The target was a phage tail assembly protein from Pseudomonas.

Target sequence: MPQDINKIPEWLTITADSATIKLSKIVKVNQIETDQLTMRSPTVREVRAATKAAPDDEEQSEMILFASLTDAGQNDLGELSVRDYKRLQAAYFRLVREDRV

Starting nanobody, numbered sequentially along the chain: DVQLVESGGGLVQAGGSLRLSCAASGFTDGIDIDYWGRQAPGKGREWVSGILGIFSFTAYASSVKGRFTISRDNAKNTLYLQMNNLKPEDTALYYCARRVIGSGTKTYWGQGTQVTVSS

A model of the two together, with the target as the first chain:
Amino acid sequence: MPQDINKIPEWLTITADSATIKLSKIVKVNQIETDQLTMRSPTVREVRAATKAAPDDEEQSEMILFASLTDAGQNDLGELSVRDYKRLQAAYFRLVREDRV
Amino acid sequence: DVQLVESGGGLVQAGGSLRLSCAASGFTDGIDIDYWGRQAPGKGREWVSGILGIFSFTAYASSVKGRFTISRDNAKNTLYLQMNNLKPEDTALYYCARRVIGSGTKTYWGQGTQVTVSS
Repeated sequence: MPQDINKIPEWLTITADSATIKLSKIVKVNQIETDQLTMRSPTVREVRAATKAAPDDEEQSEMILFASLTDAGQNDLGELSVRDYKRLQAAYFRLVREDRV
Repeated sequence: DVQLVESGGGLVQAGGSLRLSCAASGFTDGIDIDYWGRQAPGKGREWVSGILGIFSFTAYASSVKGRFTISRDNAKNTLYLQMNNLKPEDTALYYCARRVIGSGTKTYWGQGTQVTVSS
């Protein structure tokens, strides 16, 4: 089911400064087995750096940024299931979206 | 700078469907979040749906989930909103927006397209 923006999924805990994402299965990140990741809220500088690292590839820029925000390797994130990667996207979206439209 | 132009609004009977388009022109330095908002007469602005990133992550307001579908065609730089099973309470000015998070985070707005749903 698509995300309901008005409801926080049970696998997501969000604050002003970070999000903790429960993964659907245990994975190896930084050589440690874990079933969760913590994503920091990005600064403008961090987003700029990721964009400059892959200026013509928004998807690669996102991967670079997510790796930085979760303190994970890009290879580690590349091995996540699509389901779990989408959980990271949900967290990021909620951390950065504008509440007023 | 980015310019956004909506189209596809109109008058439709309840239960009907409409497809909105948002054509974007220009490029920005950053990571884009694209979304639709709406403003009904006598009410404040309401966030409707957004789309992000690889695998086309999507999110919806509770009031439209299951009835509306957001999509994006990156090759055409165009955002879509497929609206099914429309209800009179969906009557609003619908506008698209692109929030660019990068050098000086900025939100670009379209002018809007009117959707009117008659009972």

Nothing was measured in a laboratory: all structures and effects on binding were computed predictions.

With D32G, R99S and S103R in place, predicted binding stayed about level, and the starting design remained the parent sequence. The binder's Arg99 had formed a salt bridge with target Glu98 and a hydrogen bond to the backbone of target Val96, and serine kept neither. Binder positions 32 and 103 made little contact afterward. New contacts between binder Ile54 and target Glu62 may have offset the losses.

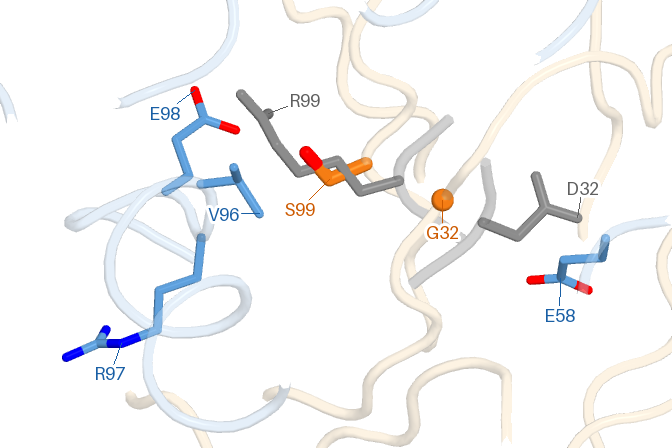
R99S and D32G near target Glu58, Val96, Arg97 and Glu98, with old side chains gray, new ones orange and target residues blue. Here and below, any dashes link polar atoms that lie close in one sampled model; the text counts only contacts that most of the models share.

The model suggested that G30I, G53S and F57P greatly hindered recognition of the target. The variant could not be placed reliably. The binder's Phe57 had rested against target Gln3, Gln89, Ala90 and Phe93, so trading its broad ring for a backbone-constraining proline was a plausible cause, though the two glycine replacements may also have contributed.

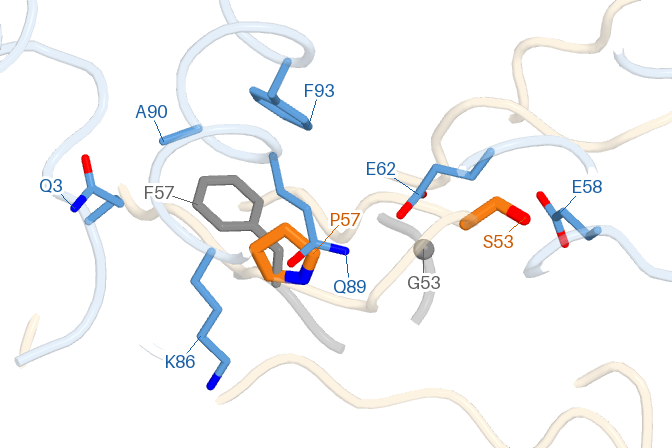
F57P and G53S overlaid on the parent's pose, near target Gln3, Glu62, Gln89, Ala90 and Phe93.

Once F55R was introduced, the parent sequence was outperformed as a predicted binder, and the mutation was carried forward. Phenylalanine had lain against target Val82 and Tyr85, whereas arginine found no stable partner. Elsewhere, binder Ile31 reached target Tyr92 and binder Asn74 hydrogen-bonded to target Glu58. A positive charge may have suited this acidic part of the target, but direct contacts did not explain the gain.

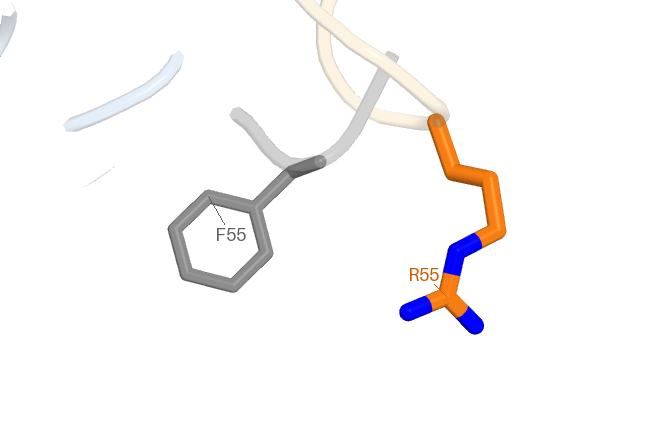
F55R, with the earlier binder overlaid on the new pose.

G30K, when placed in the parent sequence, shifted predicted binding unfavorably. The lysine settled against target Val47 and Thr51, where glycine had made little contact, but neighboring binder Ile31 lost target Ser61, Leu65 and Tyr92. In this version of the loop, the new packing apparently cost more than it supplied.

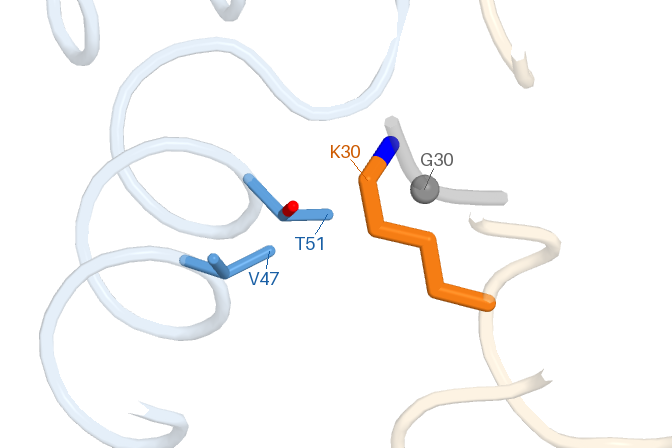
G30K beside target Val47 and Thr51.

With T107R in place, predicted binding fell sharply, and no dependable complex emerged. The binder's Thr107 had packed against target Glu98 and hydrogen-bonded to it. Although arginine offered a complementary charge, it was probably too long for a site that suited a short hydroxyl side chain.

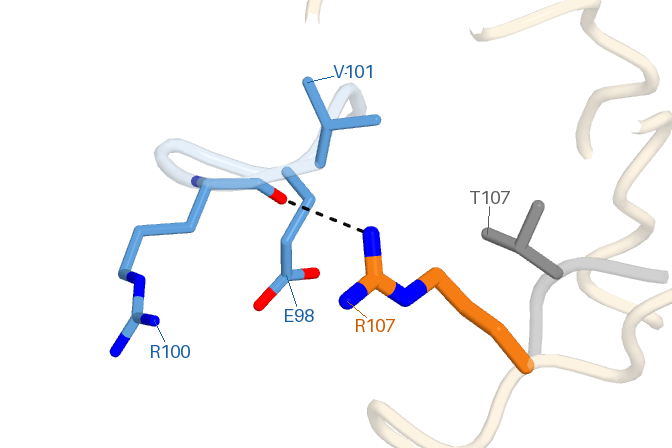
T107R near target Glu98, Arg100 and Val101.

The model indicated that I101F severely hindered recognition. The binder's Ile101 had contacted target Val47 and Val96, and the variant's placement was uncertain. A rigid aromatic ring was probably too bulky for this hydrophobic site between helical residues.

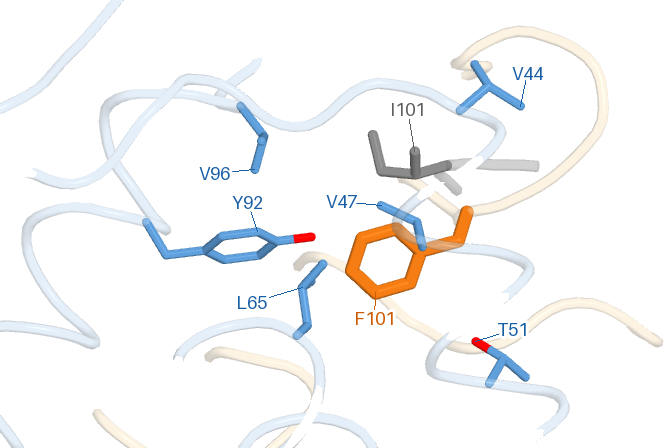
I101F overlaid on the parent's pose, among target Val44, Val47, Tyr92 and Val96.

Given I54S, A59V and T105V, the variant was expected to outperform the parent sequence, and all three mutations were kept. Binder Ile54 had only grazed target Glu58, but Ser54 packed against target Glu59 and Glu62 and hydrogen-bonded to the latter. Both new valines retained their predecessors' partners. A small hydroxyl suited to the acidic surface was the likeliest explanation, although no variant isolated it.

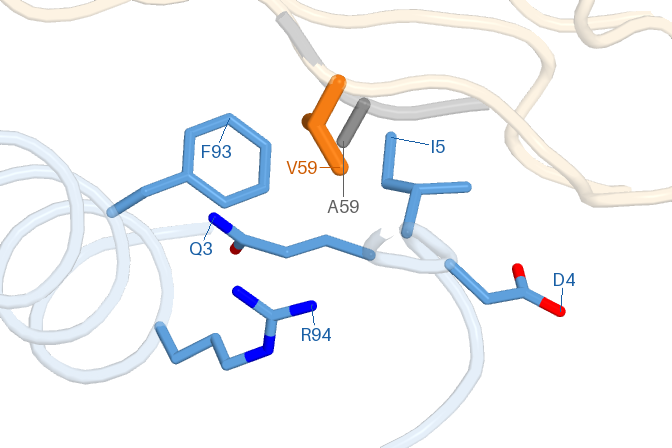
A59V near target Gln3, Ile5 and Phe93.

I33Y, L52Y and I101V, added to the new parent sequence, shifted computed binding very unfavorably. Binder Tyr33 gained a hydrogen bond to the backbone of target Glu98, and binder Tyr52 gained one to target Glu62. However, binder positions 52 and 35 both lost their packing against target Phe93, while binder Val101 still met target Val47. The added polar bonds may have been poor compensation for disturbed hydrophobic packing.

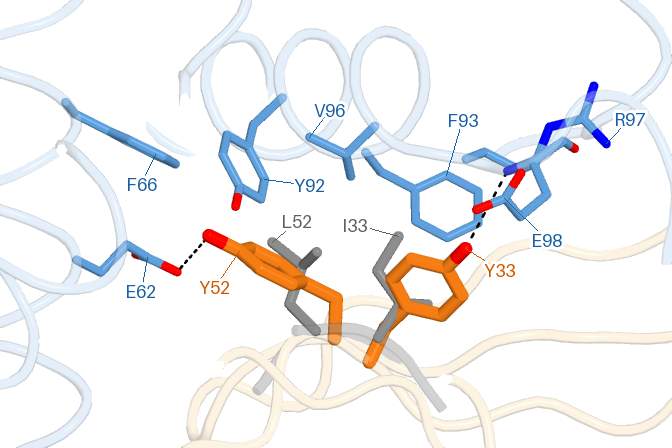
I33Y and L52Y near target Glu62, Tyr92, Phe93 and Glu98.

With Y35D in place, predicted binding fell. The binder's Tyr35 had lain against target Phe93 and Arg97 and hydrogen-bonded to the backbone of target Glu98. Aspartate merely brushed Phe93. It lacked the ring's reach, and its negative charge was probably unwelcome near Glu98.

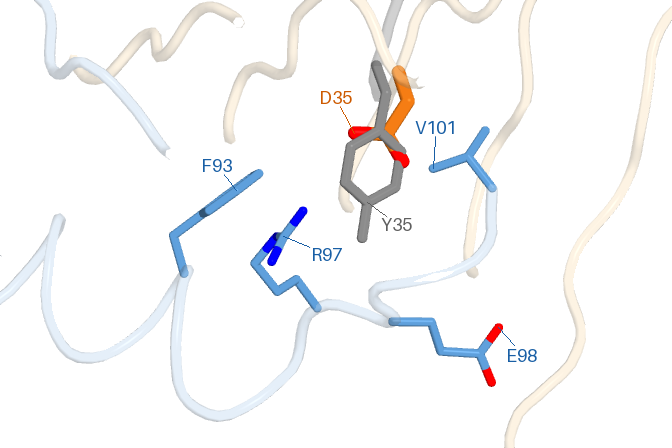
Y35D near target Phe93, Arg97, Glu98 and Val101.

Our model suggested that D32E, V59W and G102S strongly impaired recognition, leaving no trustworthy arrangement of the chains. In the parent, binder Asp32 had hydrogen-bonded to target Tyr92, and the backbone of binder Gly102 to target Arg48. Binder Val59 had fitted against target Gln3, Ile5 and Phe93. Tryptophan may have overfilled that space, but the three effects could not be separated.

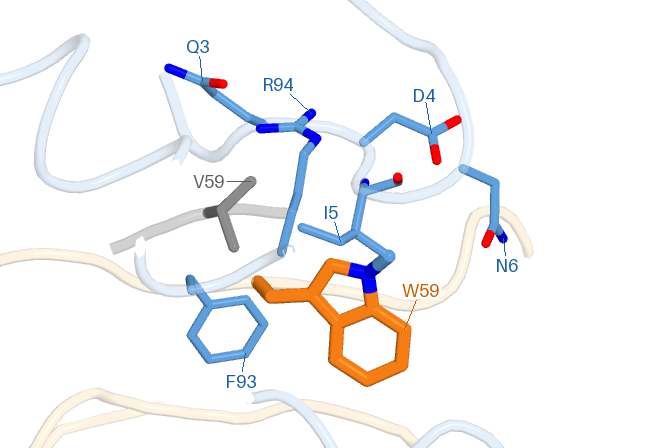
V59W near target Gln3, Ile5, Phe93 and Arg94.

When R55F, I101L and G102T were introduced, the parent sequence remained the better predicted binder. Binder Arg55 had by then formed a salt bridge with target Glu58, which phenylalanine exchanged for packing against target Val82 and Tyr85. Binder Leu101 and Thr102 added contacts with target Val96 and Val47, respectively. The decline agreed with the earlier preference for arginine at position 55, without proving that cause.

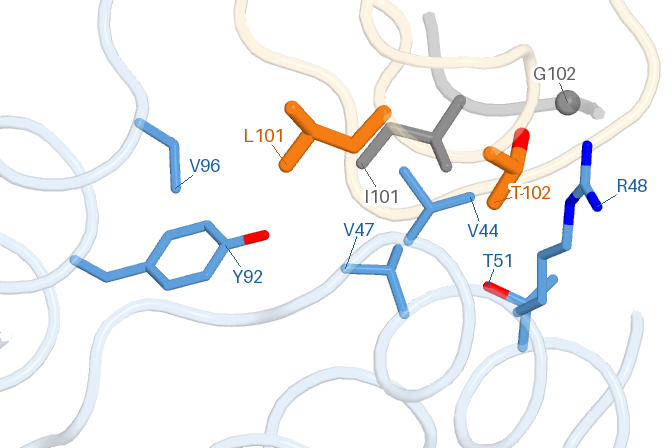
I101L and G102T near target Val47, Arg48 and Val96.

S56I, when placed in the parent sequence, shifted predicted binding far downward. The binder's Ser56 had hydrogen-bonded to target Gln89. Isoleucine instead leaned on target Glu59, and binder Ser54 lost its packing against target Glu62. Replacing a hydrogen bond with a nonpolar group beside a carboxylate probably accounted for the penalty.

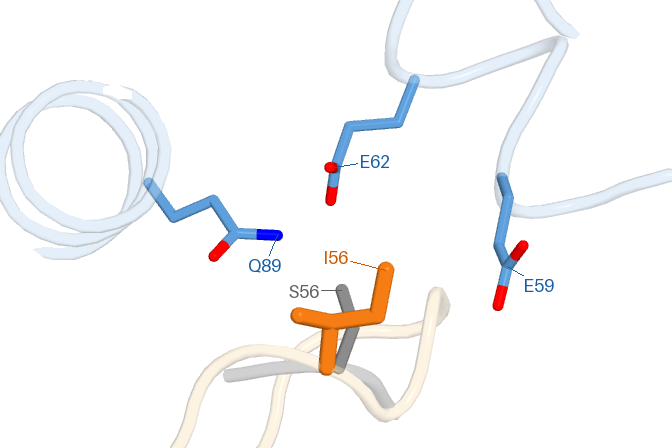
S56I near target Glu59, Glu62 and Gln89.

With S54T, V59A and S103T in place, modelled binding dropped steeply. Binder Thr54 kept the hydrogen bond to target Glu62 but moved its packing from target Glu59 to Glu58, and binder Arg55 lost its salt bridge to Glu58. The other two mutated positions kept their partners. Threonine's extra methyl group may have disturbed the loop, although these modest changes did not fully explain so large a loss.

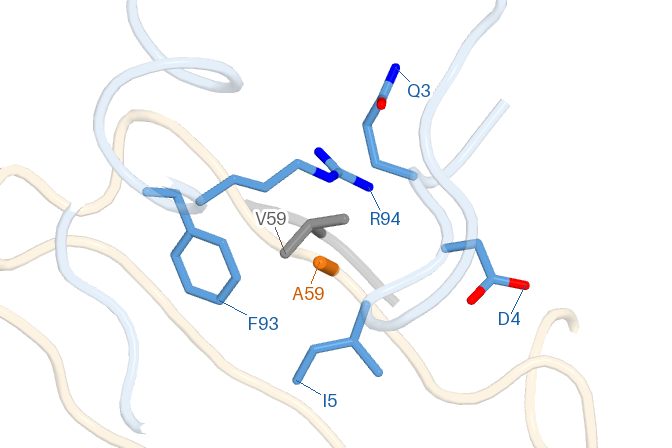
V59A near target Gln3, Ile5 and Phe93.

The model suggested that L52F, S56G and F57H greatly hindered recognition, and it found no convincing bound position. All three original binder residues had contacted target Gln89, and Leu52 and Phe57 had also covered target Phe93. The variant altered their hydrophobic shape and removed the Ser56 hydroxyl at once, so any of the mutations could have contributed.

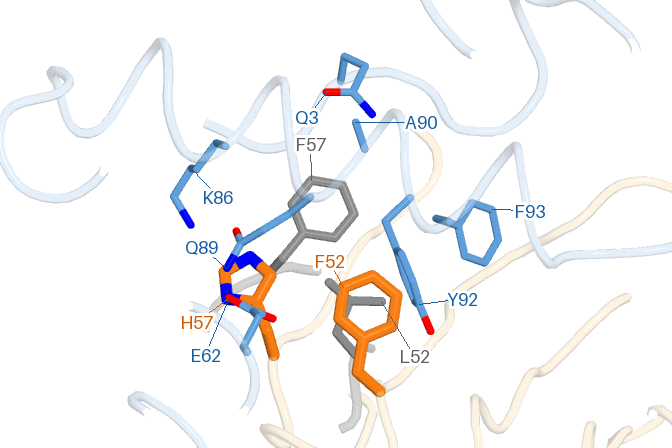
L52F and F57H near target Gln89, Ala90, Tyr92 and Phe93.

Once G30K, I31L and V59A were introduced, the parent sequence was far outperformed as a predicted binder, and this variant replaced it. Binder positions 30 and 31 had lacked stable contacts in the parent. Now Leu31 nestled against target Val47, Ser61, Glu62 and Leu65, with a backbone hydrogen bond to target Tyr92, while Lys30 lay against target Thr51 and Glu58. Binder Ala59 kept valine's partners. Since G30K alone had been unfavorable in an earlier parent, leucine may have let the loop seat both side chains, but its contribution was not tested separately.

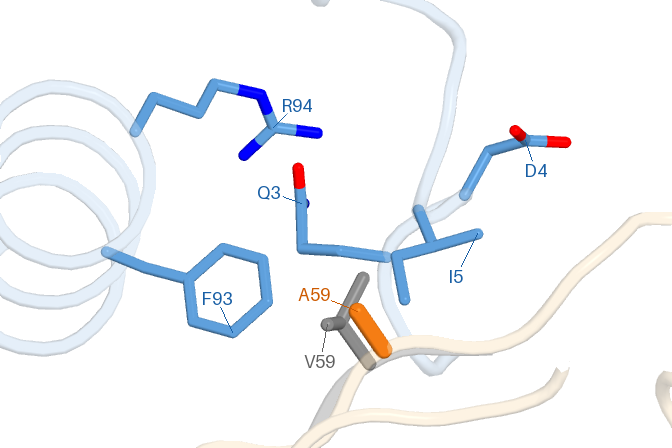
V59A beside target Gln3, Asp4, Ile5, Phe93 and Arg94.

S54Y, placed in this parent sequence, shifted expected binding very unfavorably. The tyrosine hydrogen-bonded to target Glu59 instead of Glu62, and binder Leu31 lost target Val47, Ser61 and Glu62. The large ring seemed to dislodge the neighboring loop.

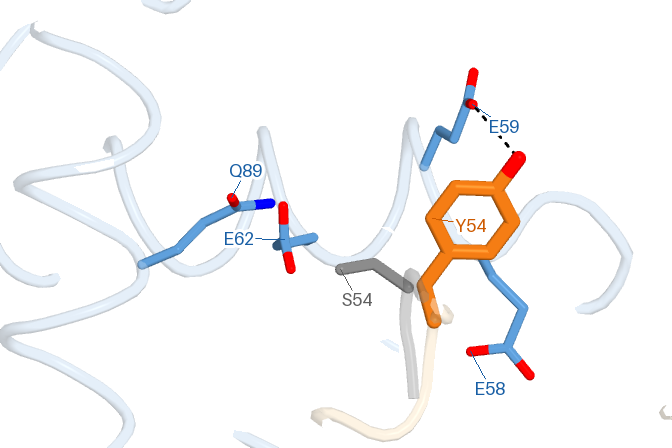
S54Y near target Glu58, Glu59, Glu62 and Gln89.

With I33S in place, predicted binding fell sharply. The binder's Ile33 had packed against target Phe93 and Val96, whereas serine scarcely reached Phe93. Binder Leu31 again lost much of its packing, suggesting that Ile33 both covered a hydrophobic patch and steadied its loop.

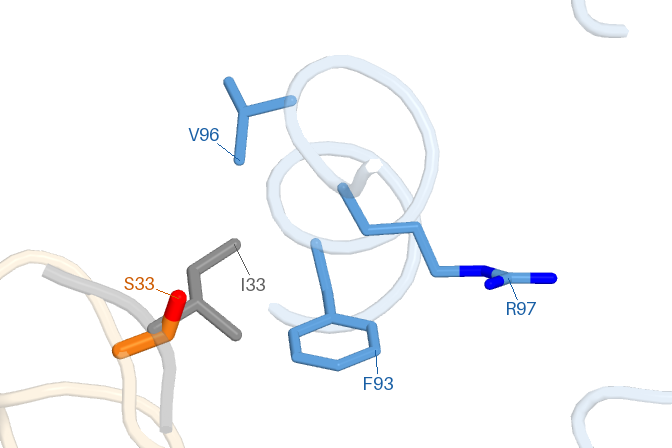
I33S near target Phe93, Val96 and Arg97.

The best design overall carried G30K, I31L, I54S, F55R and T105V, with position 59 restored to alanine. It was predicted to bind far better than the starting nanobody, through a confidently modelled interface.

Final sequence: DVQLVESGGGLVQAGGSLRLSCAASGFTDKLDIDYWGRQAPGKGREWVSGILGSRSFTAYASSVKGRFTISRDNAKNTLYLQMNNLKPEDTALYYCARRVIGSGVKTYWGQGTQVTVSS

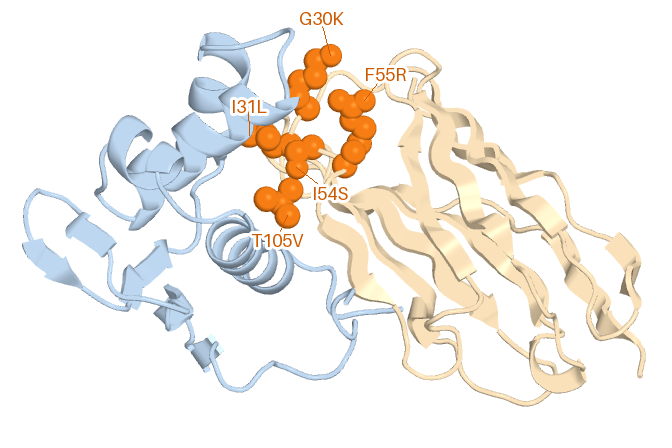
The whole final complex, with the target pale blue, the binder pale orange and side chains that differ from the start as orange spheres.

The predictions favored closely fitting hydrophobic side chains over the target's helices. Binder Leu31, Ile33 and Ile101 covered the surface around target Val47, Leu65 and Val96, while binder Tyr35, Leu52, Phe57 and a small residue at 59 surrounded target Phe93. Binder Thr58 and Tyr60 paired with the target's N-terminal backbone, and binder Trp47 and Trp109 met its C-terminal tail.

At polar sites, the predictions favored short hydroxyl side chains: binder Ser54 for target Glu62, Ser56 for Gln89 and Thr107 for Glu98. They also favored binder Arg55 near target Glu58 and Glu59, and Lys30 when accompanied by Leu31. They disfavored large replacements at binder positions 54, 56, 101 and 107, and small polar ones at 33 and 35. Across these variants, a new hydrogen bond or contact was seldom enough when it came at the expense of neighboring packing.